Designing a minibinder for a Lactobacillus DUF2785 domain-containing protein

Target sequence: MFLRTFCALLASLILDNDQKQPFLNMTNRKTIFNWGIAYLKKEKDFRGFVSQKAWAHSIAHGSDLLGSVLSHPFFEVDNIANIFAIIPLVFQNMQKPFVDDEEQRLAFAFFQGVYFGKISAGDFNSLVNCFNKQIYDQLAQNNRISWYRLSSWFKLLQNWYFYFSGNKPIQDKLLEKIVDYNKYMGFSI

Starting binder sequence: MSRDEYRRFYRKIRDFGYEPDDRERYLTLRRQLDILQELFDKVRDEVRRNGEDEDEENRAQLDFAQILLDEFAEHVKRQKEEERRRRRR

In silico complex, binder last:
Amino acid sequence: MFLRTFCALLASLILDNDQKQPFLNMTNRKTIFNWGIAYLKKEKDFRGFVSQKAWAHSIAHGSDLLGSVLSHPFFEVDNIANIFAIIPLVFQNMQKPFVDDEEQRLAFAFFQGVYFGKISAGDFNSLVNCFNKQIYDQLAQNNRISWYRLSSWFKLLQNWYFYFSGNKPIQDKLLEKIVDYNKYMGFSI
Amino acid sequence: MSRDEYRRFYRKIRDFGYEPDDRERYLTLRRQLDILQELFDKVRDEVRRNGEDEDEENRAQLDFAQILLDEFAEHVKRQKEEERRRRRR
Repeated sequence: MFLRTFCALLASLILDNDQKQPFLNMTNRKTIFNWGIAYLKKEKDFRGFVSQKAWAHSIAHGSDLLGSVLSHPFFEVDNIANIFAIIPLVFQNMQKPFVDDEEQRLAFAFFQGVYFGKISAGDFNSLVNCFNKQIYDQLAQNNRISWYRLSSWFKLLQNWYFYFSGNKPIQDKLLEKIVDYNKYMGFSI
Repeated sequence: MSRDEYRRFYRKIRDFGYEPDDRERYLTLRRQLDILQELFDKVRDEVRRNGEDEDEENRAQLDFAQILLDEFAEHVKRQKEEERRRRRR
């Protein structure tokens, strides 16, 4: 249970040091890069888990690893669709509210991806538009988890809004979706 | 590993993000390595106690984590050697 989460934490911290002064074998660095892109997408099977705490730790450390990969100067994006799939899969697999800053960490990882030029502003805004629609469409399920997802999505939008203070096209898109949330929930005049 | 024990290690590792100046780089890297090595040893021992190291994926993860720690340890060793070289000049 903790092994996968620990490996993500370990790899993230070592990769952060490699970013500052490279020392990793090239093959091993590439292995960490592949882990960082795939980790959060594979974190879906809780049928063998009885503890939601293990789930929370996995997303937090997986997000940190993703951010370390996206910040690394040697990392190159092969297929943006692989990055686009991460947030929908994390939310699809959500079983309870996040309670360990998962939204903040996941938002920061994507901010790093944009900041270091791995994700274009246009691609980021396309992600936001697409998933915003998905979040509202899934409310038709009208269950606790569908509403938890909306709440967590709003927290992602808020974290990104503050991270992207220097990027007007992204901040304007985020504000649009924040305003949409306020209108939908009745927090507007 | 207990939740409280993990939280104690996590707090130690959080200090990991401080950017050392050149005069203290070796000592900062050594501390980071010691914390990571200690945590890895505890996780590895727990996995083995639970028989979870019989799973092929778990064994591969343990082996790779050790490889990464070994590369970091060699990096830390090189920083000590570079500091000693500069002092001799």

Every structure and binding outcome here is computed rather than measured.

Problem: The binder's Glu71 touches the target's Phe23 and Leu24 and hydrogen-bonds to Asn28 and the Asn25 backbone. Binder His75 rests against target Gln21 and Phe23. Are Glu71Tyr and His75Arg a predicted help, a hindrance, or neither?

Solution: A large hindrance. Tyr71 keeps the bond to Asn28 and Arg75 bonds to Gln21, but the Asn25 backbone bond disappears. That loss may matter, though the mutations cannot be judged separately. The starting design remains the current lead.

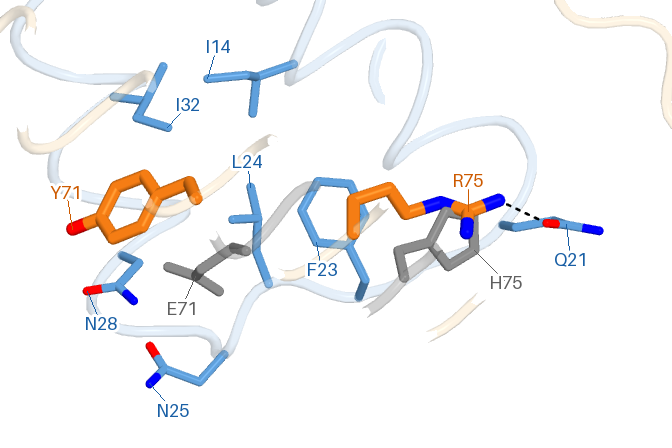
Glu71Tyr and His75Arg near target Gln21, Phe23, Asn25 and Asn28, with old side chains gray, new ones orange and target residues blue. Each close-up shows one of several predicted models, with close polar atoms joined by dashes; the text follows the consensus of the predictions, so the two can differ.

Problem: Binder Val47 touches target Leu3, Leu68 touches target Ala11 and Ile32, and Glu71 holds target Asn25 and Asn28. Do Val47Ala, Leu68Thr and Glu71Lys weaken the modelled interaction?

Solution: No, it is essentially unaffected, and the lead stands. Ala47 loses contact, Thr68 meets target Leu10 and Ile14, and Lys71 touches only Asn28. The binder shifts, forming salt bridges to target Lys20 and Asp64 that may offset the losses.

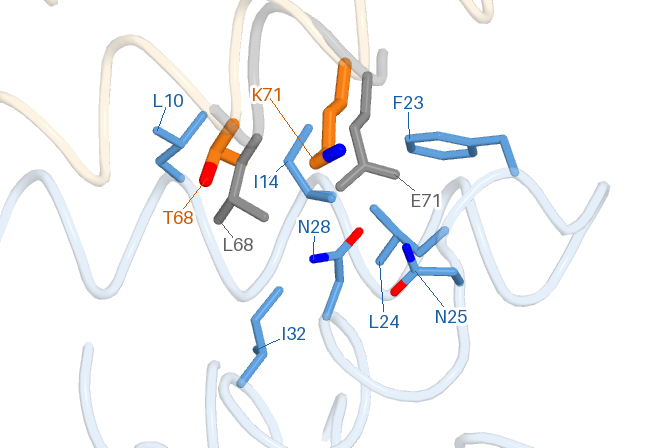
Glu71Lys and Leu68Thr near target Leu10, Ile14, Asn25 and Asn28.

Problem: Binder Gln61 lies against target Leu3 and Arg4, Leu68 against Ala11 and Ile32, and Phe72 against Asn17 and Phe23. Will Gln61Gly, Leu68Gln and Phe72Asn let the binder engage more strongly in the prediction?

Solution: No, far less strongly, so they are dropped. Gly61 only grazes the target, Gln68 moves to Ile14, Asn72 keeps just Phe23, and the binder shifts. Together they probably strip too much nonpolar surface from the third helix.

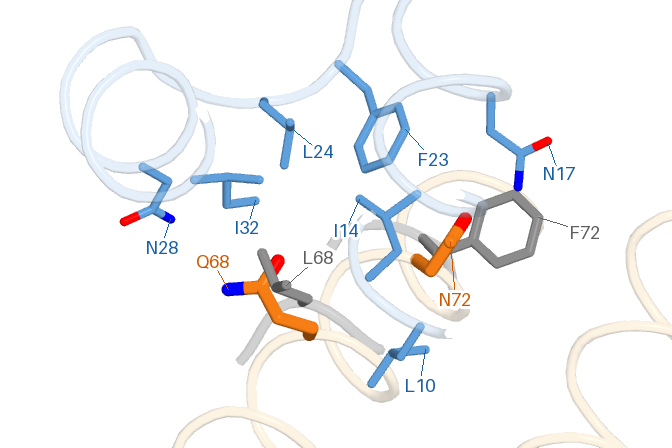
Leu68Gln and Phe72Asn near target Ile14, Asn17, Phe23 and Ile32.

Problem: Binder Tyr6 touches target His57 and hydrogen-bonds to His61, while Ile67 brushes target Asn28. After Tyr6Phe and Ile67Leu, does predicted binding go down?

Solution: No, it stays level, and neither is kept. The new phenylalanine touches target Leu9, His57 and His61, and Leu67 settles against Asn28. The tyrosine's hydrogen bond seems dispensable in this combination.

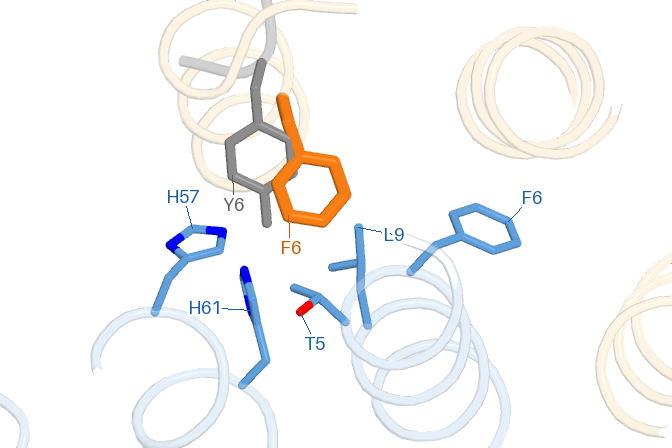
Tyr6Phe near target Leu9, His57 and His61.

Problem: Binder Tyr18 grazes target Lys20, Phe40 touches target Phe6, and Glu52 has no lasting contact. What is the computed verdict on Tyr18His, Phe40Leu and Glu52Met: help, hindrance, or neither?

Solution: Neither, really, so the lead is unchanged. His18 loses contact, Met52 reaches target Met1, and Leu40 still meets Phe6, suggesting that this spot does not require an aromatic ring.

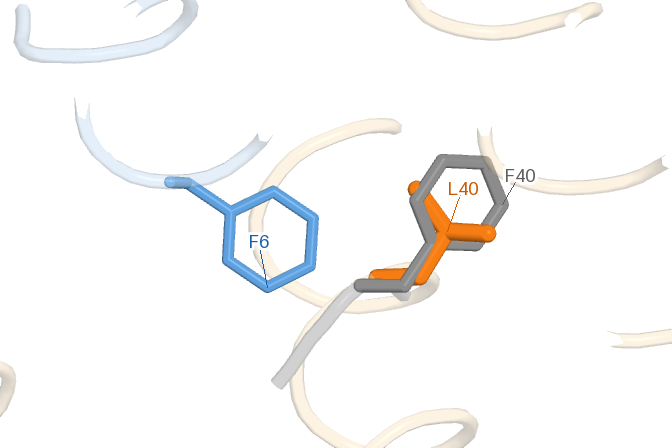
Phe40Leu beside target Phe6.

Problem: Binder Phe16 makes no stable contact, while Phe64 covers target Asn28, Thr31 and Ile32. Do Phe16Arg and Phe64Trp weaken the predicted interaction?

Solution: No, it is much the same, and both are set aside. Trp64 covers the same residues, so there appears to be room for a larger ring. Arg16 forms a salt bridge with target Asp16, without a net gain.

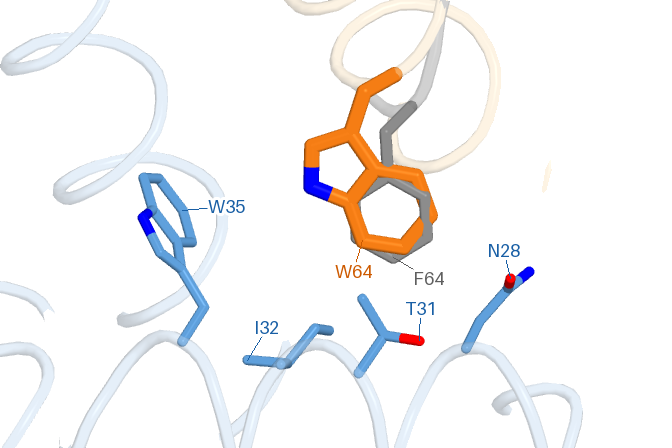
Phe64Trp near target Asn28, Thr31, Ile32 and Trp35.

Problem: Binder Ala65 just reaches target Cys7 and Leu10, and Phe72 touches target Asn17 and Phe23. Are Ala65Leu and Phe72Gln expected to make the binder engage more strongly?

Solution: No, less strongly, and the lead holds. Leu65 makes fuller contact with Cys7 and Leu10, but Gln72 retains only Phe23. As with Asn72, a polar amide may be a poor substitute for the ring, although crowding by Leu65 is also possible.

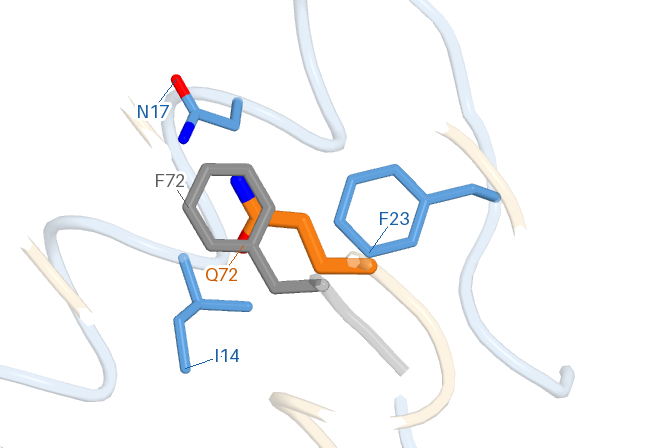
Phe72Gln near target Ile14, Asn17 and Phe23.

Problem: Binder Arg3 skims target Lys53, Phe16 has no stable partner, and Ala65 skims target Cys7 and Leu10. With Arg3Thr, Phe16Val and Ala65Gly, does modelled binding fall?

Solution: No, it stays level, and none is adopted. Thr3 and Val16 make no lasting contact, and Gly65 only brushes Leu10. These positions probably contribute little in this arrangement.

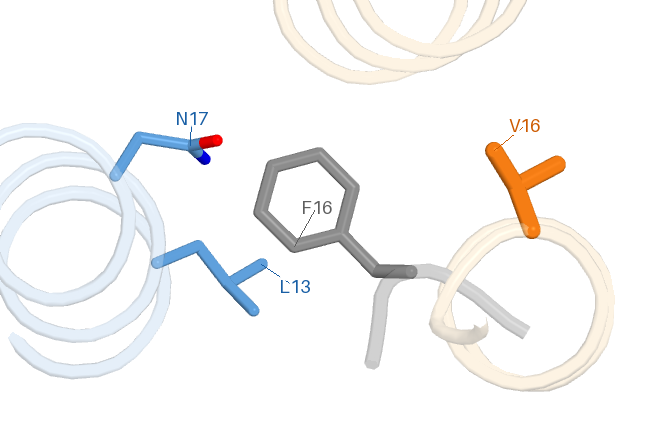
Phe16Val with target Leu13 and Asn17.

Problem: Binder Glu5 has no stable contact, and Gln61 touches target Leu3 and Arg4. Are Glu5Asp and Gln61Leu predicted to help, hinder, or do neither?

Solution: They help, and this design becomes the current lead. Asp5 forms a salt bridge with target Lys20, while Leu61 keeps Leu3 and Arg4 and adds Cys7 and Trp35. Leucine plausibly suits this largely nonpolar patch better than glutamine, but the step does not separate the two mutations.

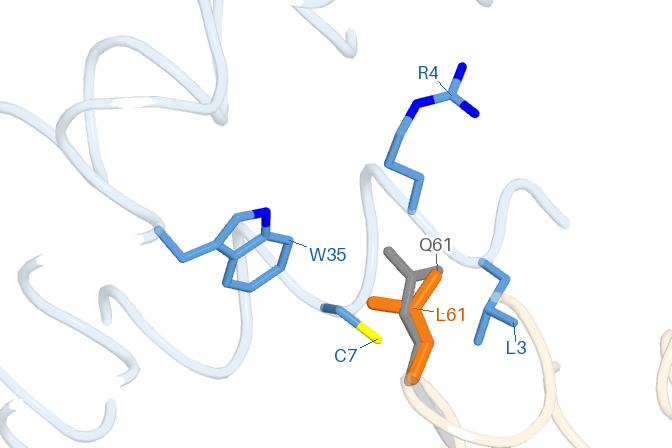
Gln61Leu near target Leu3, Arg4, Cys7 and Trp35.

Problem: Binder Glu46 hydrogen-bonds to the backbone of target Met1, while Arg23 and Glu54 sit in binder loops without lasting target contacts. Do Arg23Pro, Glu46Asp and Glu54Pro weaken the computed interaction?

Solution: No, it tightens, and all three join the current lead. The shorter Asp46 keeps the backbone bond and also nestles against Met1. The prolines make no stable target contact but might stiffen their loops. The gain comes despite binder Asp15 now lying near the like-charged target Asp64.

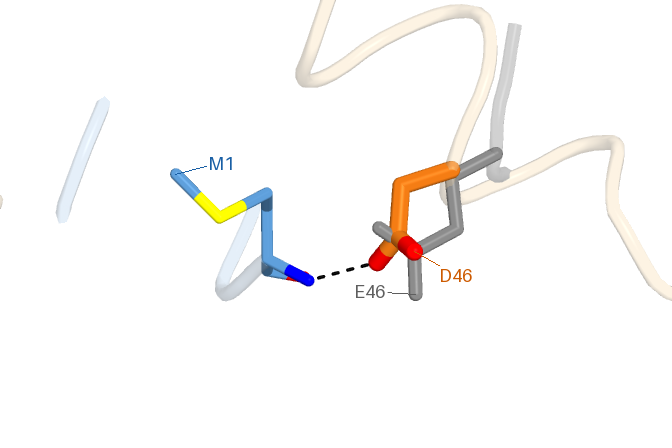
Glu46Asp beside target Met1.

Problem: In the current lead, Phe40 touches target Phe6, Glu71 bonds to target Asn25 and Asn28, and Gln79 grazes target Gln21. Will Phe40Tyr, Glu71Lys and Gln79Glu strengthen predicted engagement?

Solution: No, they weaken it and are dropped. Tyr40 keeps Phe6 and Glu79 bonds to Gln21, but Lys71 touches only Leu24. Lysine cannot accept a hydrogen bond from a backbone NH as glutamate can, which may explain the decline.

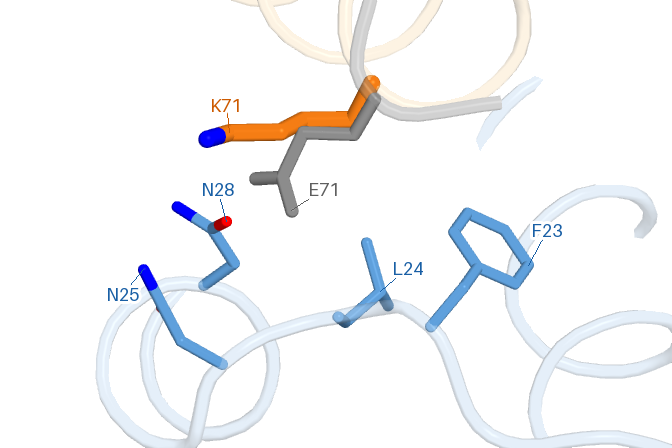
Glu71Lys near target Phe23, Leu24, Asn25 and Asn28.

Problem: Binder Leu39 touches target Phe6, Glu71 bonds to target Asn25 and Asn28, and Lys77 has no steady partner. After Leu39Ile, Glu71Lys and Lys77Ala, does predicted binding go down?

Solution: Yes, it goes down, so the lead stays. Ile39 keeps Phe6, although binder Val43 loses it, and Ala77 makes no stable contact. Lys71 again lacks the glutamate's hydrogen bonds, a likely shared cause.

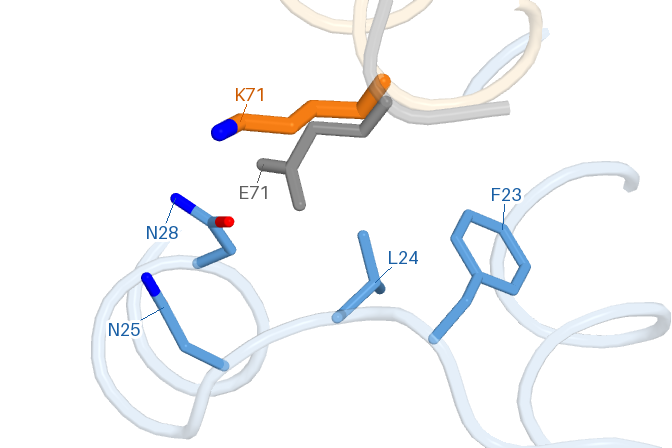
Glu71Lys with target Leu24, Asn25 and Asn28.

Problem: Binder Ile13 touches target Leu9 and Leu13, Glu71 holds target Asn25 and Asn28, and Gln79 brushes target Gln21. What is the modelled verdict on Ile13Leu, Glu71Lys and Gln79Glu?

Solution: A hindrance, and none is kept. The new leucine loses the isoleucine's contacts, and Lys71 touches Phe23 and Leu24 without hydrogen bonding. Either loss could outweigh the bond from Glu79 to Gln21.

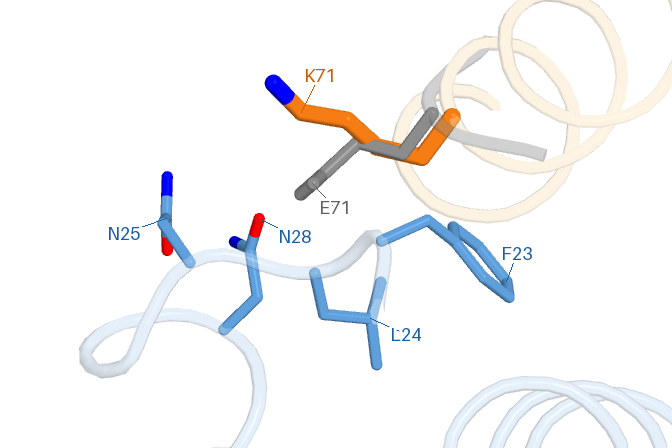
Glu71Lys beside target Phe23, Leu24 and Asn25.

Problem: Binder Phe64 now lies against target Thr31, Ile32 and Trp35, with Glu71 bonded to Asn25 and Asn28, and Gln79 grazing Gln21. Do Phe64Trp, Glu71Lys and Gln79Glu weaken the predicted interaction?

Solution: Yes, they weaken it and are discarded. Trp64 loses Trp35, Lys71 merely touches Leu24 and Asn28, and Glu79 bonds to Gln21. Since Trp64 was tolerated earlier, Lys71 is the likelier cause, though the lead has since changed.

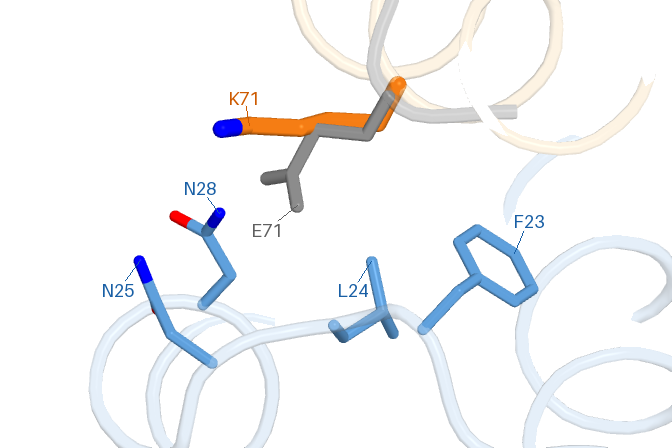
Glu71Lys among target Phe23, Leu24, Asn25 and Asn28.

Problem: Binder Phe16 now contacts target Met1, Phe6, Leu9 and His61. Glu71 bonds to target Asn25 and Asn28, and His75 touches Gln21 and Phe23. Will Phe16Thr, Glu71Ser and His75Trp let the modelled binder engage more strongly?

Solution: No, far less strongly, and the lead stands. Trp75 adds target Asn17, but Thr16 loses contact and Ser71 scarcely reaches the target. The binder shifts and loses its salt bridges to Lys20 and Asp64. Shrinking two well-engaged side chains probably removes too much support.

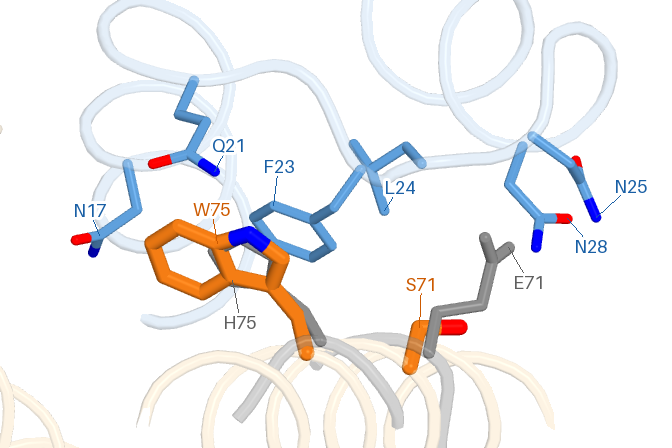
Glu71Ser and His75Trp near target Asn17, Gln21, Phe23 and Asn25.

Problem: Binder Arg8 brushes target Asp16, Arg11 pairs with target Asp64 while lying near Arg105, and Gln79 grazes target Gln21. After Arg8Trp, Arg11His and Gln79Glu, does computed binding drop?

Solution: Yes, it drops, so none carries forward. Glu79 bonds to Gln21, but Trp8 and His11 make no stable contact, and the binder shifts, losing the Lys20 salt bridge too. Removing positive charge opposite the target's aspartates is a plausible cause.

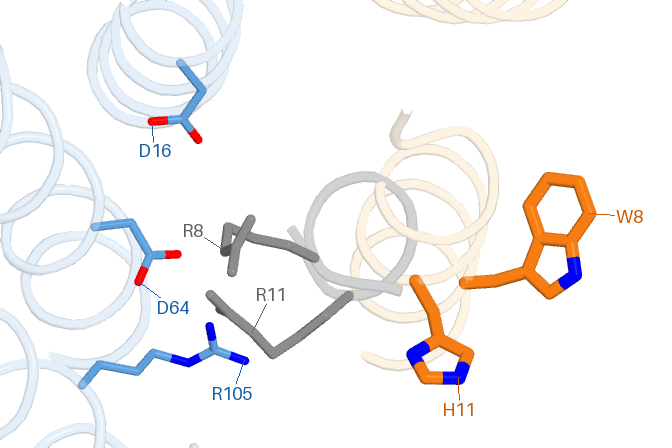
Arg11His and Arg8Trp with target Asp16, Asp64 and Arg105.

Problem: Binder Glu71 bonds to target Asn25 and Asn28, while Arg84 has no lasting contact. Are Glu71Lys and Arg84Glu a predicted help, a hindrance, or neither?

Solution: A hindrance, leaving the lead unchanged. Lys71 touches only Leu24, and Glu84 makes no stable contact, so the lost hydrogen bonds are the likely cause. Lys71 was tolerated only in the earlier shifted design, where new salt bridges may have compensated.

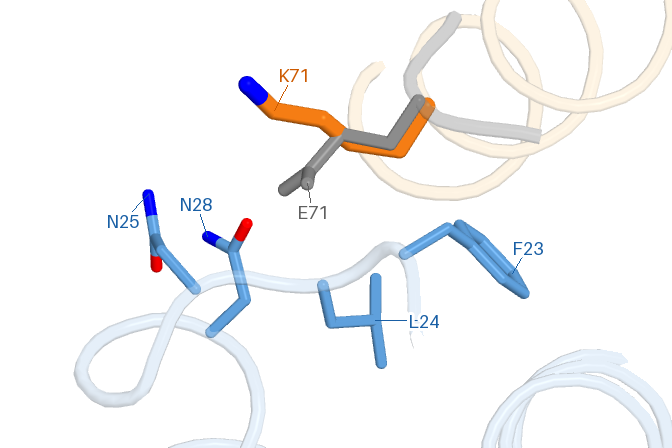
Glu71Lys next to target Leu24, Asn25 and Asn28.

Problem: Binder Asp15 pairs with target Arg105 but lies near Asp64, Glu71 bonds to target Asn25 and Asn28, and Gln79 skims Gln21. Do Asp15Tyr, Glu71Gln and Gln79His weaken the predicted interaction?

Solution: Yes, they weaken it and are not kept. Tyr15 touches target Trp55, His57 and Arg105, giving up the salt bridge. Gln71 keeps the Asn25 bond but loses Asn28, and His79 still only skims Gln21. Either lost polar contact could be responsible.

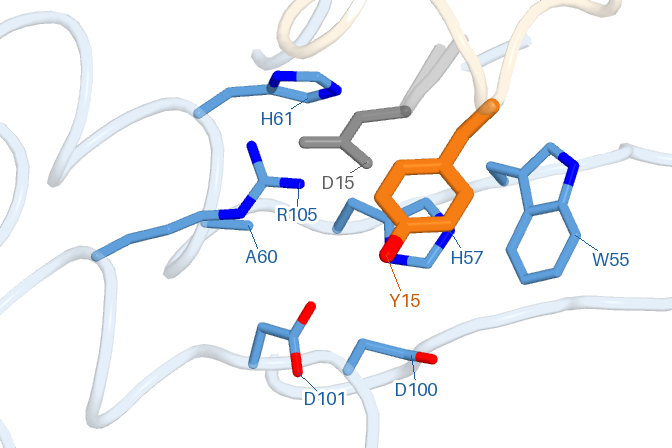
Asp15Tyr near target Trp55, His57 and Arg105.

The best design overall carries Glu5Asp, Arg23Pro, Glu46Asp, Glu54Pro and Gln61Leu. It is predicted to bind better than the start, with a confidently modelled interface.

Final binder sequence: MSRDDYRRFYRKIRDFGYEPDDPERYLTLRRQLDILQELFDKVRDDVRRNGEDPDEENRALLDFAQILLDEFAEHVKRQKEEERRRRRR

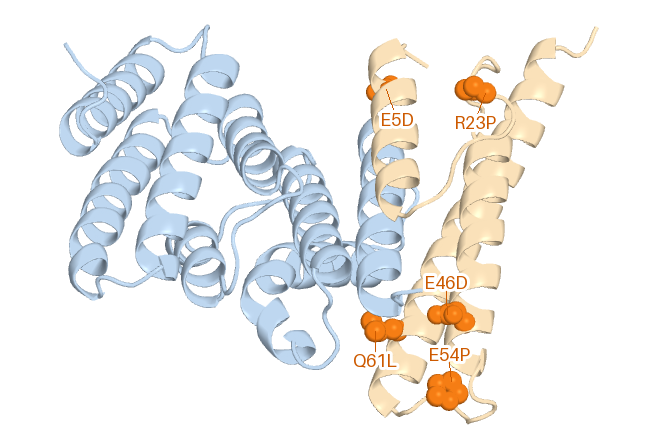
The whole final complex, with the target pale blue, the binder pale orange and side chains that differ from the start as orange spheres.

The predictions favor nonpolar cover for the target's Leu3, Phe6, Leu9, Leu10 and Leu13, supplied by binder Phe9, Ile13, Phe16, Leu36, Leu39, Phe40, Val43, Val47, Leu62 and Leu69. They also favor leucine at binder position 61 beside target Cys7, an aromatic ring at 64 and leucine at 68 against target Ile32, and Phe72 and His75 against target Phe23.

Around this core, the favored polar contacts are binder Glu71 with target Asn25 and Asn28, Asp46 with the Met1 backbone, and salt bridges from binder Asp5, Arg11 and Asp15 to target Lys20, Asp64 and Arg105, respectively. Although no mutation was tested alone, the predictions argue against replacing Glu71, putting polar amides at 72, removing the arginines facing the target's aspartates, or shrinking Phe16 once it is engaged.